The target is ribonuclease P protein component 4 from unclassified Candidatus Micrarchaeota.

Target sequence: MNAEEIARERIRKLLQMAREVLGKDEKLSKRYVELAKRIAMRHRIKLGNKLFCKKCGTIFVQGKTLRVRVSNKIPVYVCLACGAARKVGARATFK

Starting minibinder sequence: QLRLLSAVKGKDEESGEEFLYLQLLVPKDGEELDELTDDFIIDIIVYFEEKVKIEISPFDAEDAKEYVEKYWPPILEIVEEILSQ

Computed backbone of the complex, before any changes:
Amino acid sequence: MNAEEIARERIRKLLQMAREVLGKDEKLSKRYVELAKRIAMRHRIKLGNKLFCKKCGTIFVQGKTLRVRVSNKIPVYVCLACGAARKVGARATFK
Amino acid sequence: QLRLLSAVKGKDEESGEEFLYLQLLVPKDGEELDELTDDFIIDIIVYFEEKVKIEISPFDAEDAKEYVEKYWPPILEIVEEILSQ
Repeated sequence: MNAEEIARERIRKLLQMAREVLGKDEKLSKRYVELAKRIAMRHRIKLGNKLFCKKCGTIFVQGKTLRVRVSNKIPVYVCLACGAARKVGARATFK
Repeated sequence: QLRLLSAVKGKDEESGEEFLYLQLLVPKDGEELDELTDDFIIDIIVYFEEKVKIEISPFDAEDAKEYVEKYWPPILEIVEEILSQ
């Protein structure tokens, strides 16, 4: 397994650990997200907008820290910890 | 092979229409699936008014039709399963 694959696995584990401690230790949860971001930066891995809040660092968990709204047929992610909102995609219409 | 990442029900703020929002992890040719980036994720919004309307949010708009046509049968099965509960 090469260095990039190892880094991706470490990022996945850290993000999962962030989800598991959410509700128990929010500060530790954000610490895990921060560590995952540092690994990604070091290895030039681009992290998407659907994993954690890029404004406050809160891991996204549907119904707990993340609310999905639909406005004008566009999904919008709302971070329930800080209130930041971000459109998360383009649309196509199909019948 | 498709993987369902998320399913959320709600109402559209503009129209008041009920929707089902789906996040699907889809394969790209020659690449492994990677949920860490947005490149492998399709956002689908299903509306239930007079007929089923599906909004797909592909990474590349030109590819939207290909993804819908290629994955339409399994997408419909997922939608029907969720709606049948």

All structures and outcomes described here are computational predictions, not measurements.

## Variant 1

Q23→E alters a residue on binder strand 2 that hydrogen-bonds to target Y77. The substitution is predicted to strengthen binding, and this variant becomes the baseline. E23 keeps the hydrogen bond, lies against target K50 and Y77, and forms a salt bridge with K50. The benefit probably comes from adding a complementary charge with little change in shape.

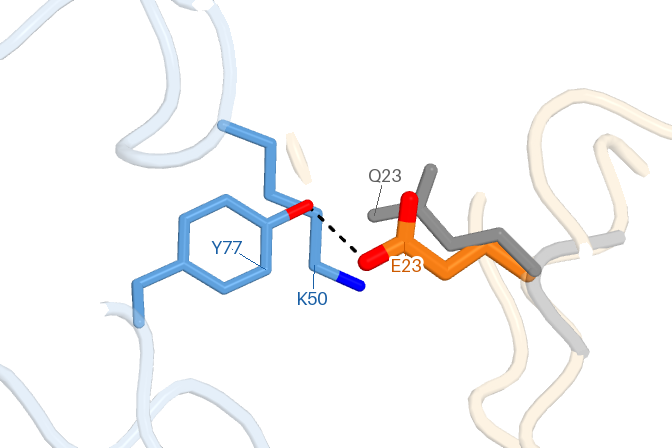
Q23→E, with the old side chain in gray, the new one in orange and target K50 and Y77 in blue. Here and below, any dashes link polar atoms that lie close in one sampled model; the text follows the consensus of the predictions, so the two can differ.

## Variant 2

Y21→V replaces a strand 2 ring that rests on target V68 and P75, while V68→L changes the binder's own V68, a helix residue touching target F94. Computed binding goes down sharply, and the baseline stands. No reliable pose emerges, so contacts cannot be compared. Valine may be too short to replace the ring, but the helix substitution could also be responsible.

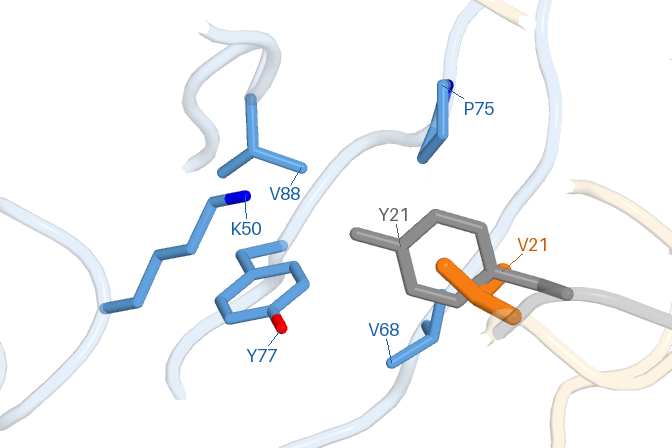
Y21→V with target K50, V68, P75, Y77 and V88.

## Variant 3

L33→Y is paired with S57→T. Binder loop residue L33 grazes target R12, and S57, on strand 4, contacts target G89 and A90 and hydrogen-bonds to the A90 backbone. Predicted binding is essentially unchanged, and neither is kept. Y33 finds no stable partner, while T57 reproduces the serine's contacts, presumably because it retains a hydroxyl.

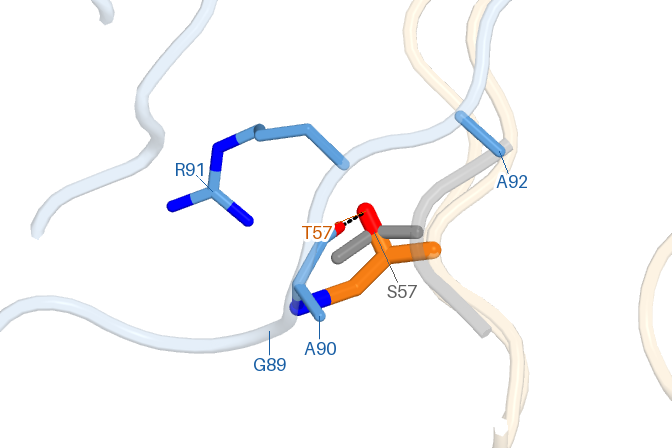
S57→T with target G89, A90, R91 and A92.

## Variant 4

E13→V and D43→W replace two binder acids. Loop residue E13 touches target R69 and S71, with a salt bridge to R69 and a backbone hydrogen bond to V70; D43, on strand 3, pairs with target K50. The combination is computed to be unfavorable and is dropped. V13 keeps the packing and backbone bond, and W43 reaches target P75 and V88, bonding to the latter's backbone. These gains apparently do not repay two lost salt bridges.

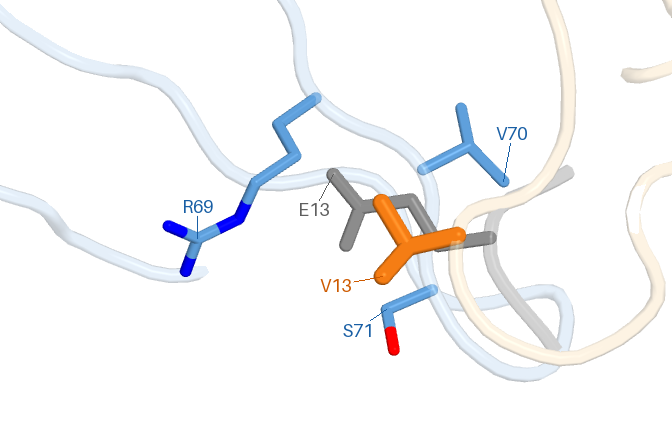
E13→V with target R69, V70 and S71.

## Variant 5

L33→P changes the binder loop residue at the edge of target R12. Computed binding holds level, so the baseline is retained. Proline makes no lasting target contact, which suggests, as with tyrosine, that this side chain contributes little.

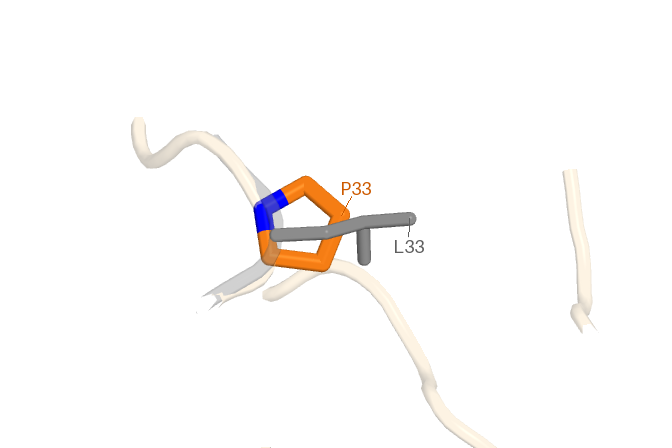
L33→P, with no target residue near enough to be drawn.

## Variant 6

S6→L on binder strand 1 and V52→N on strand 4 replace residues without persistent target contacts. This variant is predicted to bind more tightly, and both substitutions enter the baseline. L6 now leans on target Q62, and binder D43 gains contact with target G89, while N52 remains unengaged. Added packing by leucine is a plausible cause, although neither substitution is tested alone.

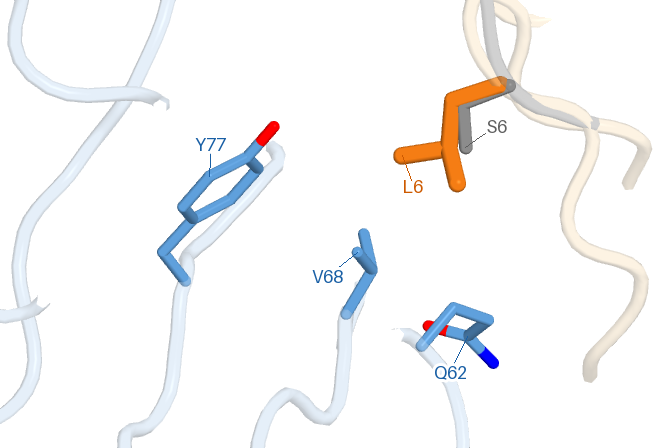
S6→L with target Q62, V68 and Y77.

## Variant 7

V8→L enlarges a strand 1 residue that sits against target Q62 and V68, and Y47→M removes a strand 3 ring lying on target K73. The pair is computed to be strongly unfavorable and is not adopted. The binder can no longer be placed with confidence. Crowding at position 8 or loss of the ring might be responsible, but the two cannot be separated.

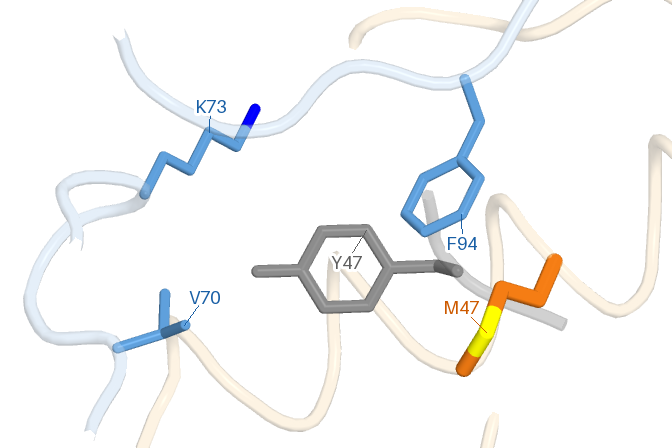
Y47→M with target V70, K73 and F94.

## Variant 8

E14→K reverses a binder loop charge beside target S71 and N72, and Y21→F removes the hydroxyl from the ring on target V68 and P75. The computed effect is neutral, leaving the baseline in place. K14 still touches N72, and F21 preserves both ring contacts, so the ring seems to matter more than its hydroxyl. Binder E55 loses its salt bridge to target K73 without evident net cost.

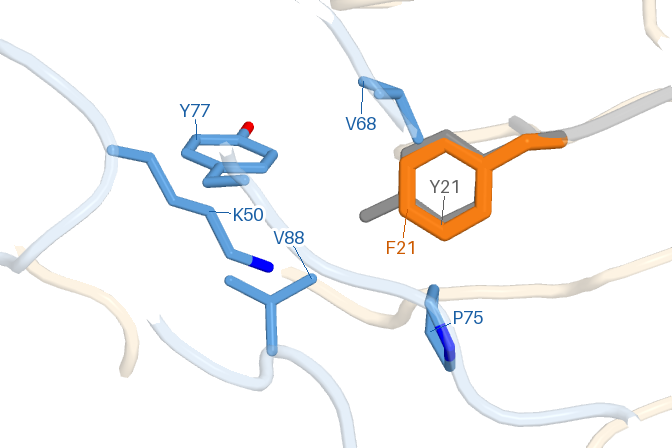
Y21→F with target K50, V68, P75, Y77 and V88.

## Variant 9

E13→K and L36→E alter two binder loop positions. E13 pairs with target R69, while L36 nestles against target R8, I11 and R12 and shares a backbone hydrogen bond with G48. Together they are predicted to weaken binding greatly, and both are discarded. Backbone bonds survive at both positions, but K13 puts a positive charge near R69. E36 trades its helix packing for contact with target L51 and a salt bridge to R12, which binder E35 loses. Repulsion and lost hydrophobic packing may both contribute.

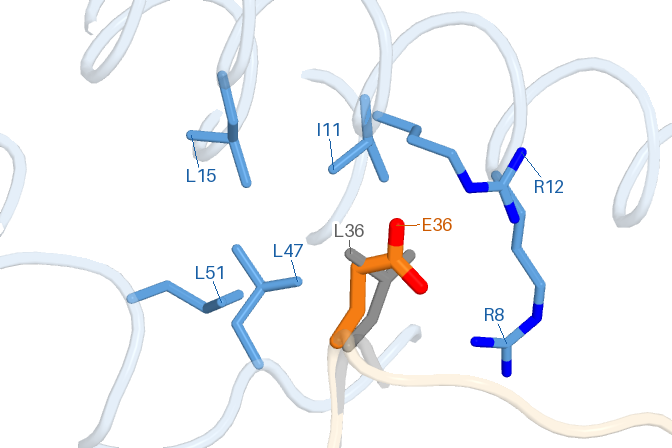
L36→E with target R8, I11, R12, L15, L47 and L51.

## Variant 10

K53→V on binder strand 4 and D63→N in a loop each remove a charge that has no consistent target partner in the baseline. Computed binding goes up, and both are carried forward. Neither new residue engages the target, so direct contacts do not explain the gain. K53 lies near target K73 in the starting design, making reduced repulsion one tentative possibility.

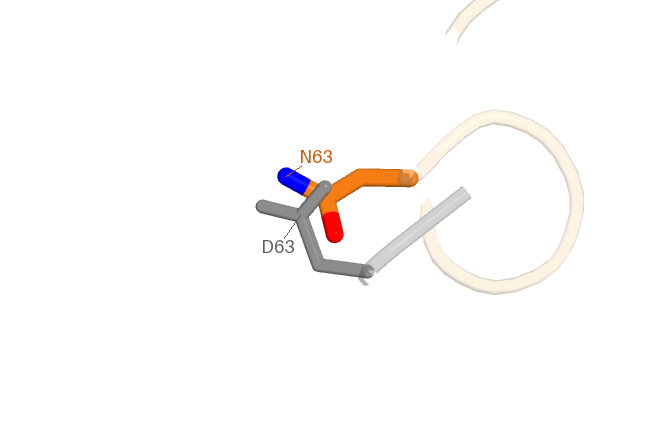
D63→N, with no target residue close enough to show.

## Variant 11

A64→D puts a charge on the binder helix where alanine touches target F94. Predicted binding stays about the same, and alanine is retained. D64 only brushes target R91 and A92, suggesting that the small F94 contact is dispensable.

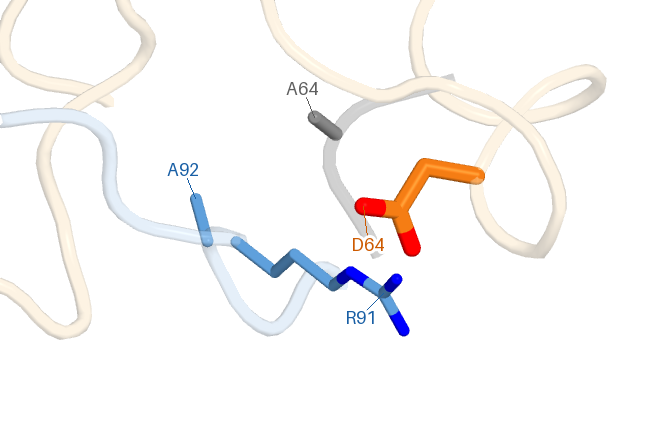
A64→D with target R91 and A92, the old binder superimposed on the new pose.

## Variant 12

Y47→F is combined with S57→D. Binder Y47 lies along target K73 and hydrogen-bonds to its backbone, whereas S57 now only skims that lysine. The variant is predicted to bind more weakly and is set aside. F47 contacts target V70 and K73 without the hydrogen bond, D57 has no stable partner, and binder I45 and E55 lose interactions with K73. A looser hold on this lysine may explain the decline, though either substitution could cause it.

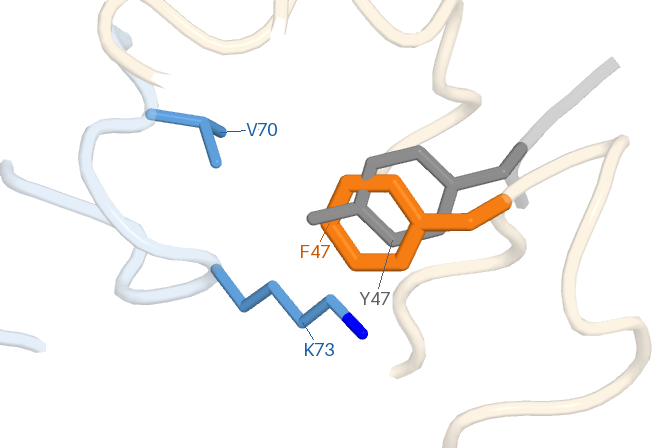
Y47→F with target V70 and K73.

## Variant 13

L6→E replaces the binder leucine that rests on target Q62. Computed binding goes down steeply, so leucine stays. E6 scarcely reaches Q62 and the pose shifts, bringing binder I56 against target F94 and binder S57 against target G89 and A90. A carboxylate probably suits this site poorly because it is costly to desolvate and gains no salt bridge.

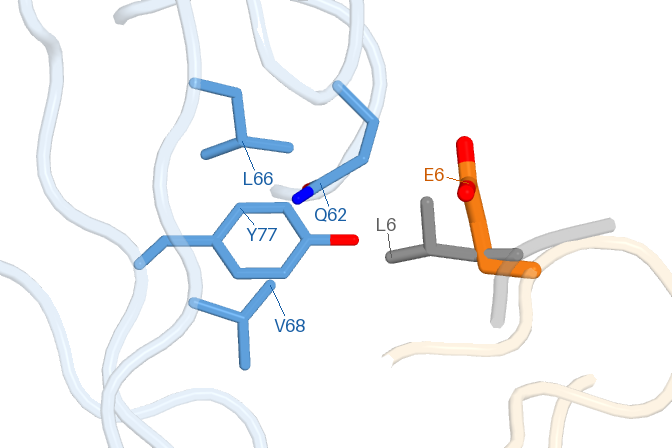
L6→E with target Q62, L66, V68 and Y77.

## Variant 14

D12→N and D38→Y remove two binder aspartates. D12, on strand 1, touches target V70 and S71 and hydrogen-bonds to the backbone of N72 and K73. Loop residue D38 contacts target G48, bonds to the N49 backbone and pairs with R91. The variant is predicted to bind far more weakly and is not kept. N12 retains only marginal contact with V70, Y38 disengages, and binder E13 loses its links to target R69 and V70. One or both carboxylates likely anchor the binder by accepting backbone hydrogen bonds.

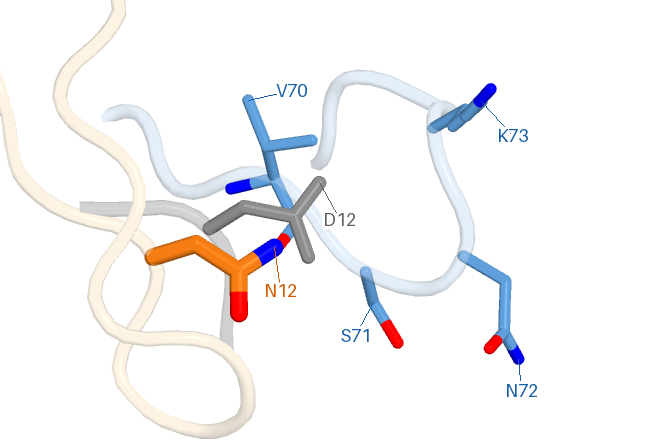
D12→N with target V70, S71, N72 and K73.

## Variant 15

E23→K reverses the binder charge that engages target K50 and Y77, and T37→D changes a loop residue in glancing contact with target K46 and G48. The substitutions are predicted to weaken binding, and the baseline is unchanged. K23 touches K50 and bonds to its backbone but loses the salt bridge and the Y77 hydrogen bond, while D37 stays peripheral. Given variant 1, the lost charge pairing is the likelier cause.

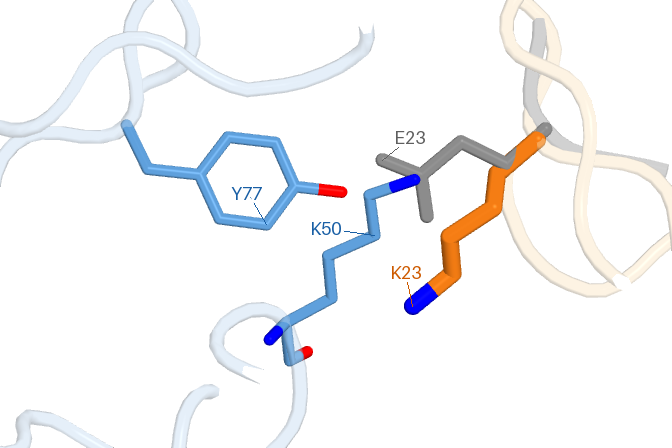
E23→K with target K50 and Y77.

## Variant 16

D12→W and D43→L put hydrophobic side chains where binder D12 bonds to the backbone of target N72 and K73, and where binder D43 pairs with target K50 and touches G89. The result is computed to be unfavorable, and neither is retained. W12 spreads over target V70 through K73 without those hydrogen bonds, L43 makes only faint contacts, and binder E13 loses its salt bridge to target R69. Bulk appears to be a poor replacement for these polar interactions.

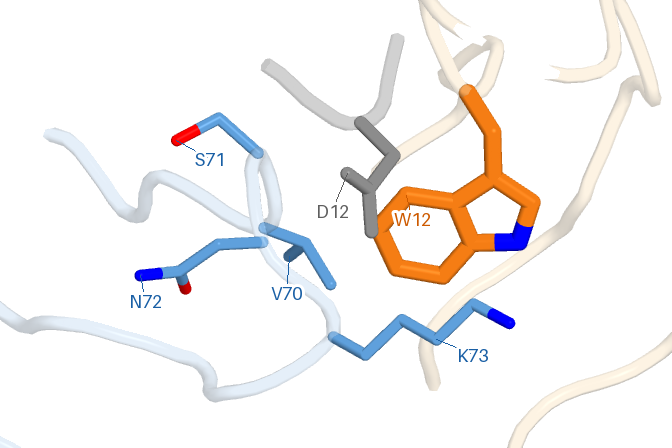
D12→W with target V70, S71, N72 and K73.

## Final design

The best design is variant 10, which carries S6→L, Q23→E, V52→N, K53→V and D63→N. It is predicted to bind far more tightly than the starting design, with a confidently modelled interface.

Final sequence: QLRLLLAVKGKDEESGEEFLYLELLVPKDGEELDELTDDFIIDIIVYFEEKNVIEISPFDAENAKEYVEKYWPPILEIVEEILSQ

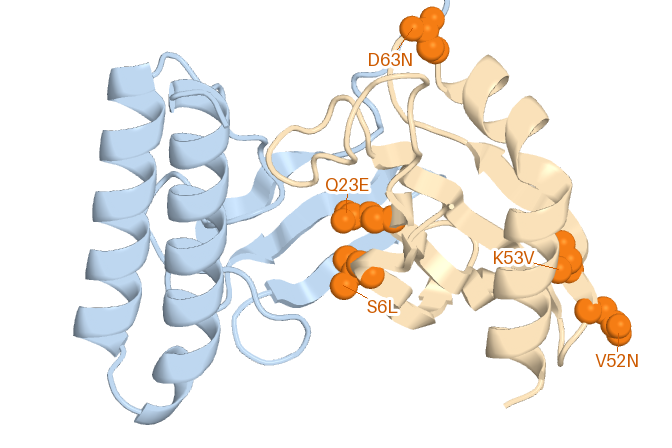
The final complex, with the target in pale blue, the binder in pale orange and side chains that differ from the start as orange spheres.

## What the predictions favor

The predictions favor a binder that meets this basic surface with acids. Binder E23 and D43 pair with target K50, E13 with target R69, D34 and E35 with target R12, and D38 with target R91, while binder D12 holds the backbone of the target's N72–K73 loop. Only the benefit of E23 is isolated by a single substitution.

Nonpolar contacts complete the modelled interface: binder L6 and V8 on target Q62, an aromatic ring at position 21 on target V68 and P75, binder F19 and I45 on target V70, and binder L36 on the helix around target I11. Phenylalanine appears acceptable at binder position 21, whereas position 47 seems to prefer tyrosine, with its hydrogen bond to target K73. Binder positions 33 and 64 tolerate the replacements tried.

The predictions argue against glutamate at binder position 6. Less directly, from paired substitutions, they also disfavor lysine at 13 or 23, an acid at 36, a small side chain at 21, and exchanging the aspartates at 12, 38 and 43 for uncharged residues, even bulky ones that add packing.